User: The target is a type III secretion system SseB-like protein from Kribbella.

Target sequence: MSEYLVAPMEEPDWVVSAEELAAALRERWPLARVGLGAVEGSSMLLEALIPLQPAPRELGVALSGTGQAVTLEPADLEAAAEFAVWFAGTLLPGRGIHLIEPGSMRSVEIVAGVSADEVRAGLT

Starting antibody Fv, with heavy (HC) and light (LC) chains each numbered sequentially: VH: QVQLQESGPGLVAPSQSLSITCTVSGFSLDYSWVNWVRQPPGKGLEWLGMIRSRGGTEYNSALKSRLSISKDNSKSQVFLKMNSLHTDDTARYYCARDTAVQGYYWGQGTTVTVSS VL: DIVLTQSPASLSASVGETVTITCRASGNVGDELAWYQQKQGKSPQLLVYYADNLEDGVPSRFSGSGSGTQYSLKINSLQPDDFGSYYCQHFYDGYTFGGGTKLEIK

Folding the sequences together gives this model.
Amino acid sequence: MSEYLVAPMEEPDWVVSAEELAAALRERWPLARVGLGAVEGSSMLLEALIPLQPAPRELGVALSGTGQAVTLEPADLEAAAEFAVWFAGTLLPGRGIHLIEPGSMRSVEIVAGVSADEVRAGLT
Amino acid sequence: QVQLQESGPGLVAPSQSLSITCTVSGFSLDYSWVNWVRQPPGKGLEWLGMIRSRGGTEYNSALKSRLSISKDNSKSQVFLKMNSLHTDDTARYYCARDTAVQGYYWGQGTTVTVSS
Amino acid sequence: DIVLTQSPASLSASVGETVTITCRASGNVGDELAWYQQKQGKSPQLLVYYADNLEDGVPSRFSGSGSGTQYSLKINSLQPDDFGSYYCQHFYDGYTFGGGTKLEIK
């Protein structure tokens, strides 16, 4: 299992609403578990657990307290790339964000029209 | 070989506090959500609350003022604490791993009796 | 919290009969509903998840159906091993259980 970060490389002028992300997650992944709001013991605005095929693959999603970064853990690269493209296109169209591999600090910019396969290739 | 094992005090006096430990193996608490459920003798299942992988908690609203769930990921343990016990808190207490597709993997449960 | 109301609370039936247990939610649970079987003295066992998906190893005589606020568990050709209690649970907002249905075999 790996960890990925979806975040801007420069100071953003936007904040992702936890409520909007929750609604979008449930629409895209109807089987997801989604927990909203700042909660005791956590600074995250949202946590989600998304079951993937084939079982028991999972994608863990956490929206930071600032609403400006998402941690993907557990994740594989395929799931992380698909999430990053979907997230950028759905919630931050036309905004500069990257999929980042924290251990190596390698990153790929999520540009308009990019495919998940292209993003995955950029981190291979 | 997901396993969850509850350990509790067995017998507790009214007005005291209950502490139960869930020790897990075969999965990581860093990536998993864990729920607590109880069942009074001869009665149905009651969801108590949960702790998410990043430490966020959620509680049954009827019991929230008396409950606390915490964990220690390095020890593979989840903790349930319930204050101000009444005799009707007598129940079998379960911890369960949430799997988003397949429901829960359940522990065997531990019985707690609240009696003078 | 969403309240789940199960019906009936208890049911007696003979081997070979077909029974249906219902679960009504006080609000839409988005098909995030599971069914469990609990035999006396044992932990609950998952039968159906996401309203109508049968858990691996569960006999095909079990089936789930429903959507929105109305859900059912059907057991065809009842076997002696099917007696026990049945619970629905939702995962939409909180994770509450229905009140249960006790199935007794005549």

Model: All structures and binding outcomes here are computed predictions, not measurements.

User: Is predicted binding enhanced by HC R52I + LC Y50F?

Model: No, it is greatly diminished, and the mutant has no reliable bound structure. In the starting design, HC R52 lies against target G35 and forms a salt bridge with target E47, while LC Y50 rests on target P30 and L31. Isoleucine removes a charge and phenylalanine a hydroxyl, but their effects cannot be separated. The start remains the running best.

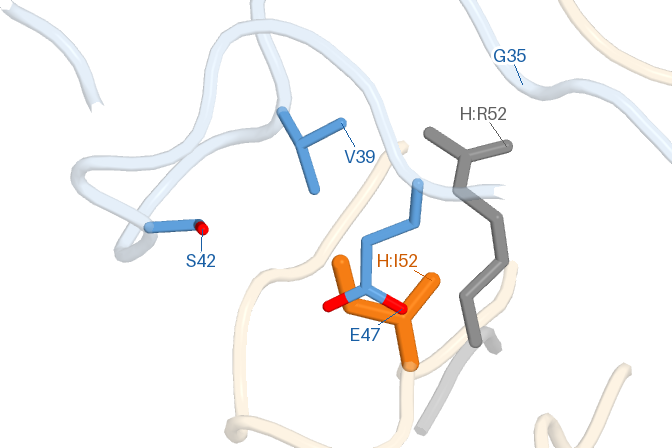
HC R52I with target G35, V39, S42 and E47, showing the old side chain in gray, the new in orange and target residues in blue. Dashes in these pictures mark polar contacts in a single prediction; some don't hold up in repeat predictions, and the text doesn't count them.

User: Should LC G30N + LC Y50H be avoided?

Model: No, the pair boosts predicted binding and becomes the running best. LC H50 keeps the packing against target P30 and L31 and adds a hydrogen bond to the P30 backbone. LC position 30 has no lasting contact before or after, so histidine's smaller polar ring is a plausible explanation, though neither change is tested alone.

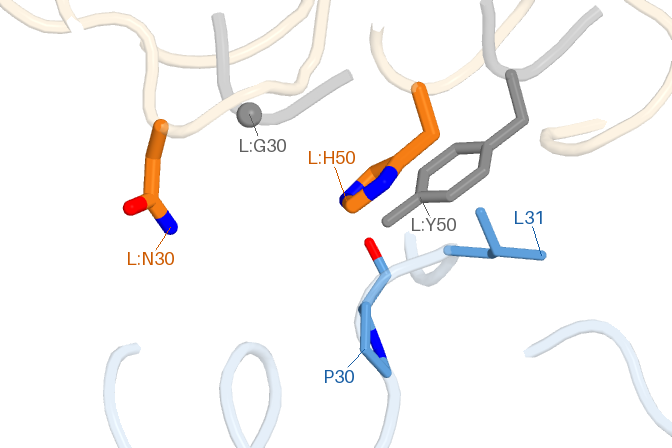
LC G30N + LC Y50H beside target P30 and L31.

User: How does HC R54T fare against the running best?

Model: It is predicted to fare about equally. The arginine reaches target M44, E47 and A62 and pairs with target E73. The shorter threonine hydrogen-bonds to target S42 and E47, while HC G56 loses its backbone bond to E47. The new bonds may offset the losses. The change is not kept.

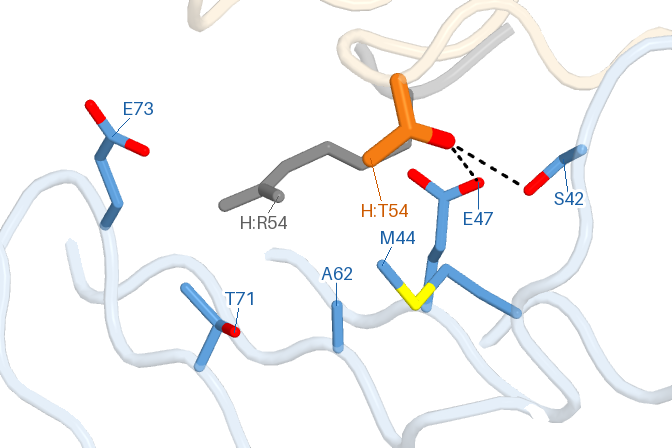
HC R54T with target S42, M44, E47, A62, T71 and E73.

User: Does HC R52K + LC H50T enhance binding?

Model: No, predicted binding is sharply diminished, with no dependable placement on the target. Lysine keeps the charge at HC 52 but lacks the flat guanidinium end of the arginine lying by target G35 and E47. Threonine may be too short to replace LC H50 at target P30 and L31. Either could be responsible, and both are dropped.

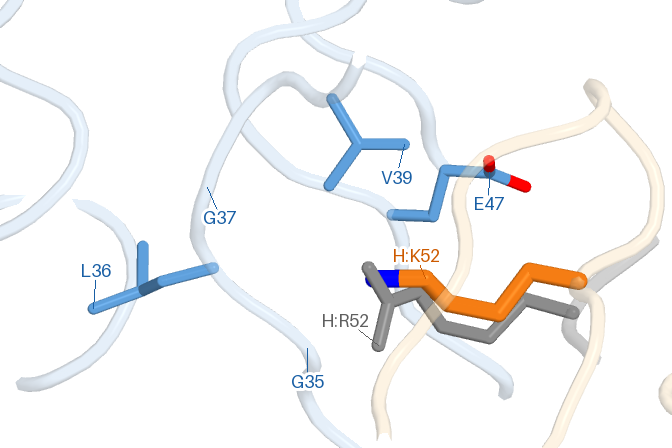
HC R52K near target G35, L36, G37, V39 and E47.

User: Should HC D98P be avoided?

Model: Yes, predicted binding drops steeply, and no convincing complex emerges. HC D98, in CDR-H3, packs against target R33 and forms a salt bridge with it. Proline removes the negative charge and constrains the backbone, so it may disturb both the pairing and the loop's shape. The aspartate stays.

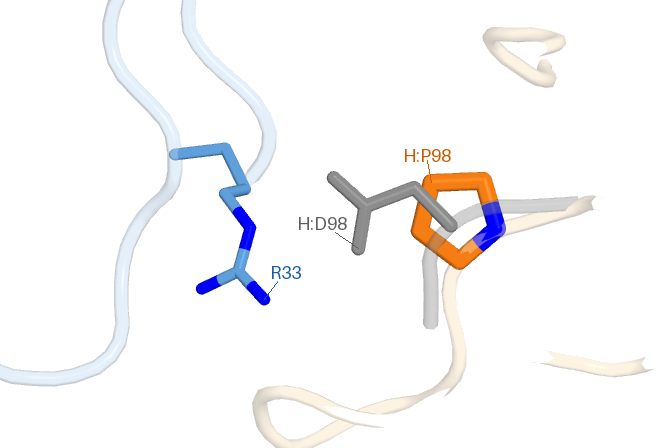
HC D98P laid onto the earlier design's pose, with target R33.

User: How does HC G56L compare with the running best?

Model: It fares about equally in the predictions. Leucine keeps glycine's backbone hydrogen bond to target E47 and adds packing against target L36, G37, L46 and E47. Contacts also appear elsewhere, but HC R52 loses target G35 and its E47 salt bridge, and HC W33 loses target V34. Gains and losses seem to cancel, and glycine stays.

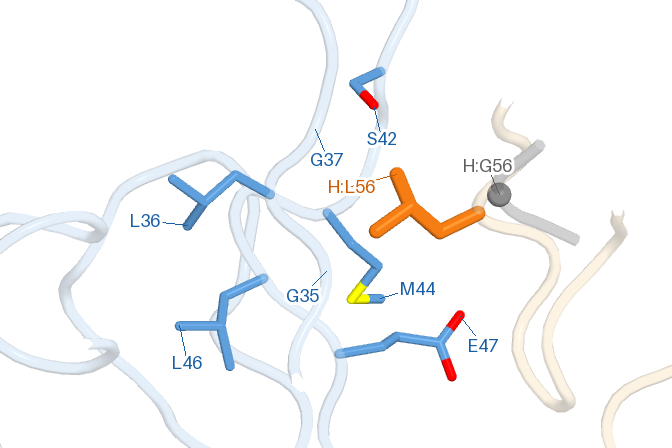
HC G56L with target residues including L36, G37, L46 and E47.

User: Is binding enhanced by HC T57N + HC D98S?

Model: No, it is predicted to be much diminished, leaving the bound arrangement uncertain. HC T57 has no stable contact to lose, whereas serine at HC 98 cannot form the salt bridge to target R33. That makes the lost charge a suspect, although HC T57N may contribute. Neither is kept.

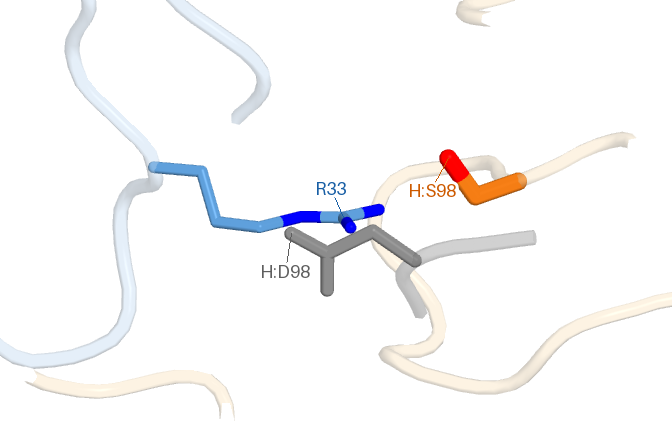
HC D98S beside target R33.

User: Should LC H50M + LC F91D be avoided?

Model: Yes, predicted binding drops. LC M50 still touches target L31 but gives up the packing and hydrogen bond at target P30. LC D91 adds a salt bridge to target R33, where phenylalanine only packs, and LC Y95 gains a bond there too. However, backbone bonds from HC A100 to target R33 and LC Y92 to target R26 disappear. The new charge pair apparently cannot cover the losses, so the running best stands.

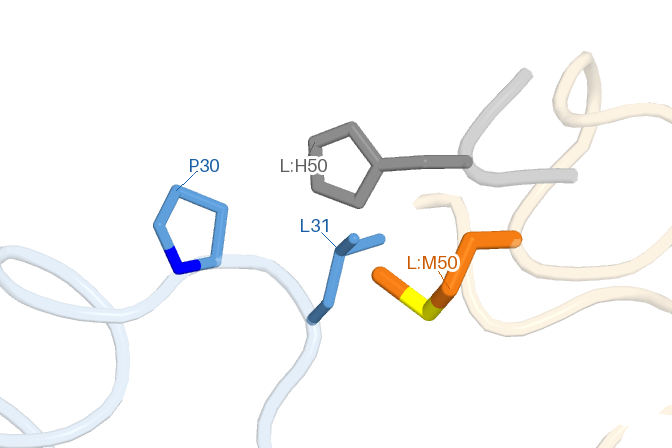
LC H50M with target P30 and L31.

User: Briefly, how does HC W33L + HC R54L + LC Y92V fare?

Model: It is predicted to fare far worse, without a trustworthy binding geometry. In the running best, HC W33 spreads across target R33, V34, E47, A48 and L49, HC R54 pairs with target E73, and LC Y92 lies against target R26. Smaller aliphatic side chains probably sacrifice both surface coverage and charge pairing, though no single change can be blamed. None is kept.

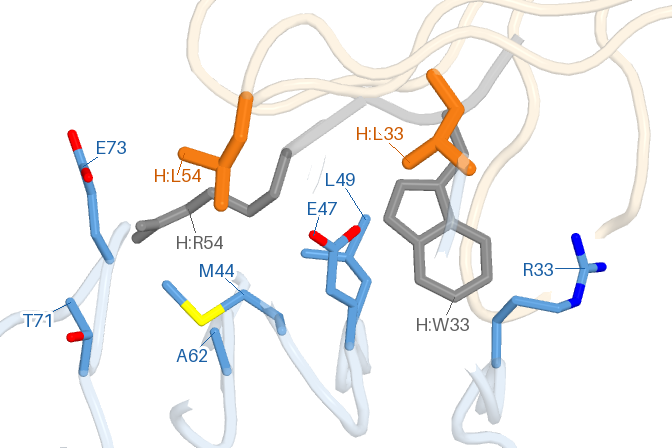
HC W33L + HC R54L with target residues including R33, E47, L49 and E73.

User: Does LC F91R enhance binding?

Model: Yes, predicted binding is enhanced, making this mutant the running best. Arginine packs against target R33 as phenylalanine does, but brings like charges together, so the local contact does not explain the gain. Shifts in CDR-H3 might: the backbone bond to target R33 passes from HC A100 to HC T99, HC A100 meets target E58, and HC V101 reaches target P56. Meanwhile, HC W33 loses target V34.

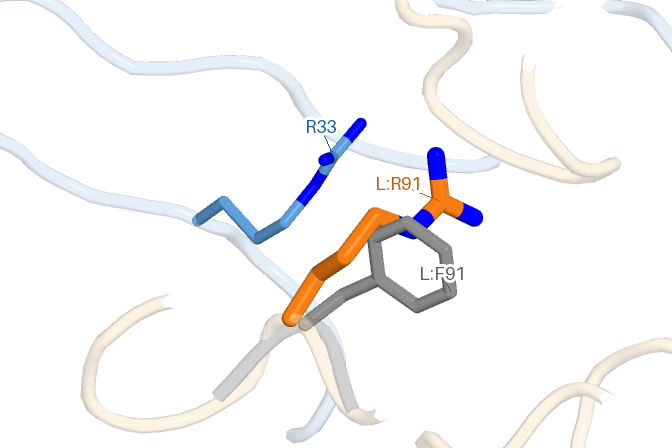
LC F91R beside target R33, with the old binder laid onto the new pose.

User: Should HC Y31I + LC E32D + LC R91F be avoided?

Model: No, it boosts predicted binding and becomes the running best. HC I31 preserves tyrosine's packing against target E73 and P74. LC D32 keeps glutamate's contact with target L31 and adds a salt bridge to target R33, while restoring LC F91 removes the neighboring positive charge. HC Q102 gains a backbone bond to R33 too, although target E58 loses its salt bridge with HC R97 and its packing with HC A100. Better charge matching around target R33 may explain the gain, but the credit belongs to the set.

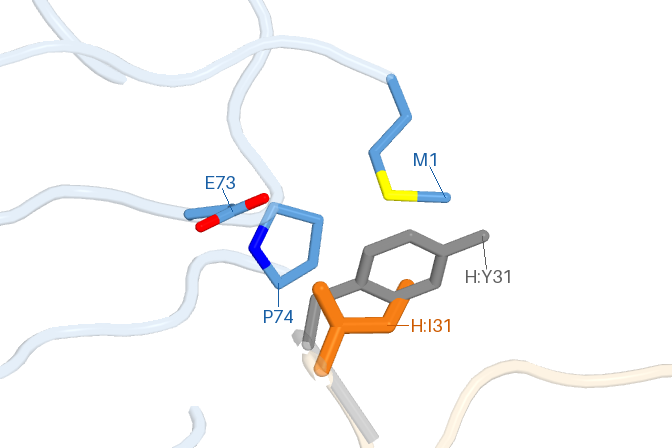
HC Y31I with target M1, E73 and P74.

User: How does HC W33R + HC R54W + HC G55H fare against the running best?

Model: It fares far worse in the predictions, with no well-defined complex. Arginine at HC 33 puts a positive charge where an aromatic ring meets target R33 and L49. Tryptophan at HC 54 cannot form the salt bridge to target E73, and histidine adds bulk where HC G55 only grazes target E47. Any of these could matter, and all are dropped.

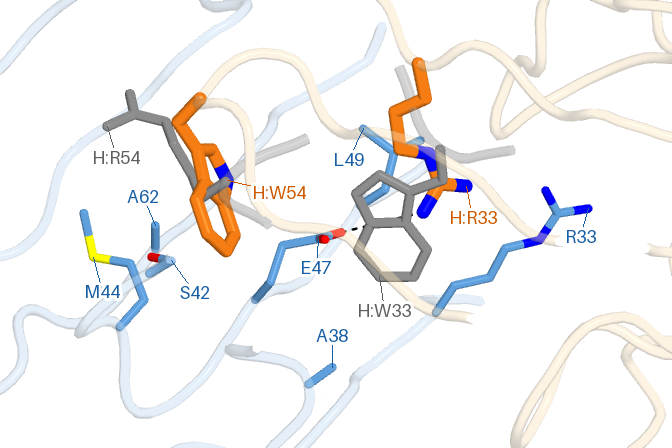
HC W33R + HC R54W with target residues including R33, M44, E47 and L49.

User: Is binding enhanced by HC V101R?

Model: No, predicted binding is diminished. Valine sits against target P51 and P56, whereas arginine contacts target A55 instead. Hydrogen bonds from HC A100 to target E58 and LC N30 to target P30 also vanish. The proline rings seem to suit a compact nonpolar partner, and valine stays.

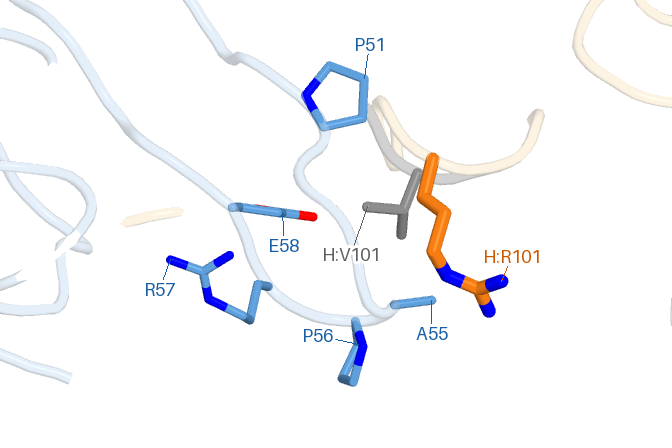
HC V101R with target P51, A55, P56, R57 and E58.

User: Should HC T99F + HC Q102T + LC Y92L be avoided?

Model: Yes, binding is expected to drop. HC T99 and HC Q102 both make backbone hydrogen bonds with target R33, whereas HC F99 merely brushes target E58 and HC T102 has no persistent contact. LC L92 still packs against target R26 but loses the backbone bond there. The new side chains may shift the loops out of bonding position, and none is kept.

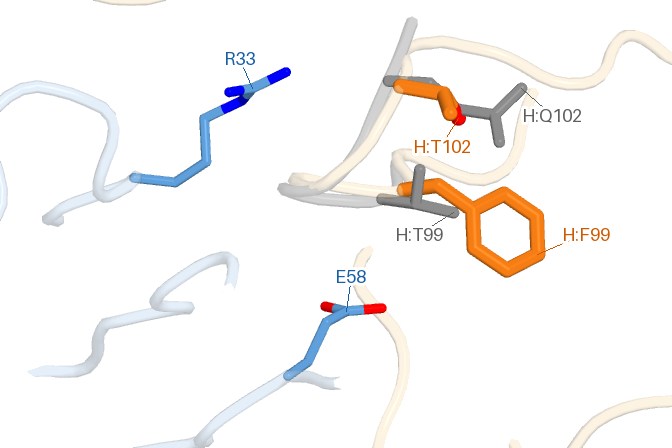
HC T99F + HC Q102T with target R33 and E58.

User: In brief, how does HC R52H + HC R54K + HC D98S fare?

Model: It is predicted to fare worse, so the running best stands. HC H52 keeps the packing against target G35 and E47, and HC K54 keeps most of arginine's contacts, including the target E73 salt bridge, but loses target T71. HC S98 gives up the salt bridge to target R33 and hardly reaches target L49. HC V101 also loses target P51, and LC N30 its bond to target P30. This fits a role for HC D98 without isolating it, and shows that a modelled complex can survive its loss.

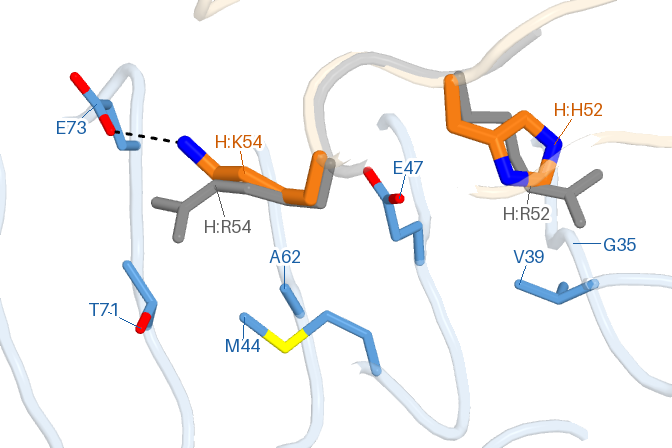
HC R52H + HC R54K with target residues including G35, M44, E47, T71 and E73.

User: Which design is best overall?

Model: It is the one carrying HC Y31I + LC G30N + LC E32D + LC Y50H. It is predicted to bind far better than the start, with a confidently modelled interface.

Final sequence: VH: QVQLQESGPGLVAPSQSLSITCTVSGFSLDISWVNWVRQPPGKGLEWLGMIRSRGGTEYNSALKSRLSISKDNSKSQVFLKMNSLHTDDTARYYCARDTAVQGYYWGQGTTVTVSS VL: DIVLTQSPASLSASVGETVTITCRASGNVNDDLAWYQQKQGKSPQLLVYHADNLEDGVPSRFSGSGSGTQYSLKINSLQPDDFGSYYCQHFYDGYTFGGGTKLEIK

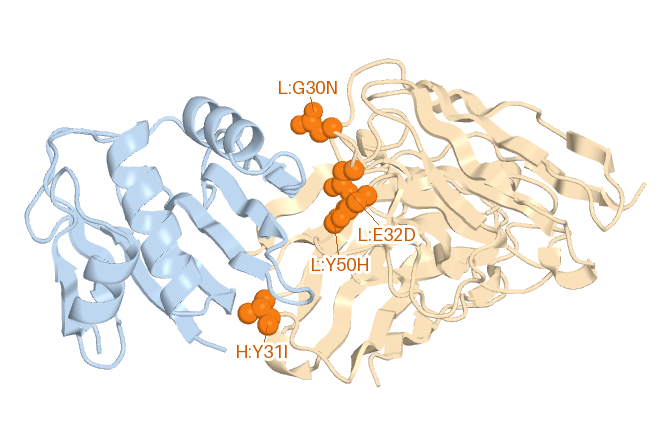
The whole final complex, with the target pale blue, the binder pale orange and side chains that differ from the start as orange spheres.

User: What does this target want from a binder?

Model: The predictions favor surrounding target R33 with acidic side chains at HC 98 and LC 32, aromatic rings at HC 33 and LC 91, and backbone hydrogen bonds from CDR-H3. Charge alone is an incomplete guide, since arginine at LC 91 is also favored as a single change.

Around target E47 and E73, they favor keeping HC R52, S53 and R54 for packing, hydrogen bonds and the E73 salt bridge, though HC R54T and HC G56L are tolerated. Nonpolar side chains suit the prolines, with HC I31 at target P74 and HC V101 at target P51 and P56. In the final model, LC N30 supplies the hydrogen bond to target P30, the LC H50 ring rests on target L31 and P51, and LC Y92 holds target R26.

The predictions argue against proline at HC 98 and arginine at HC 101. Mutants replacing HC W33, HC R52, LC H50 or LC Y92 also all fare worse, but always contain several changes, so the case for keeping each of those residues is less direct.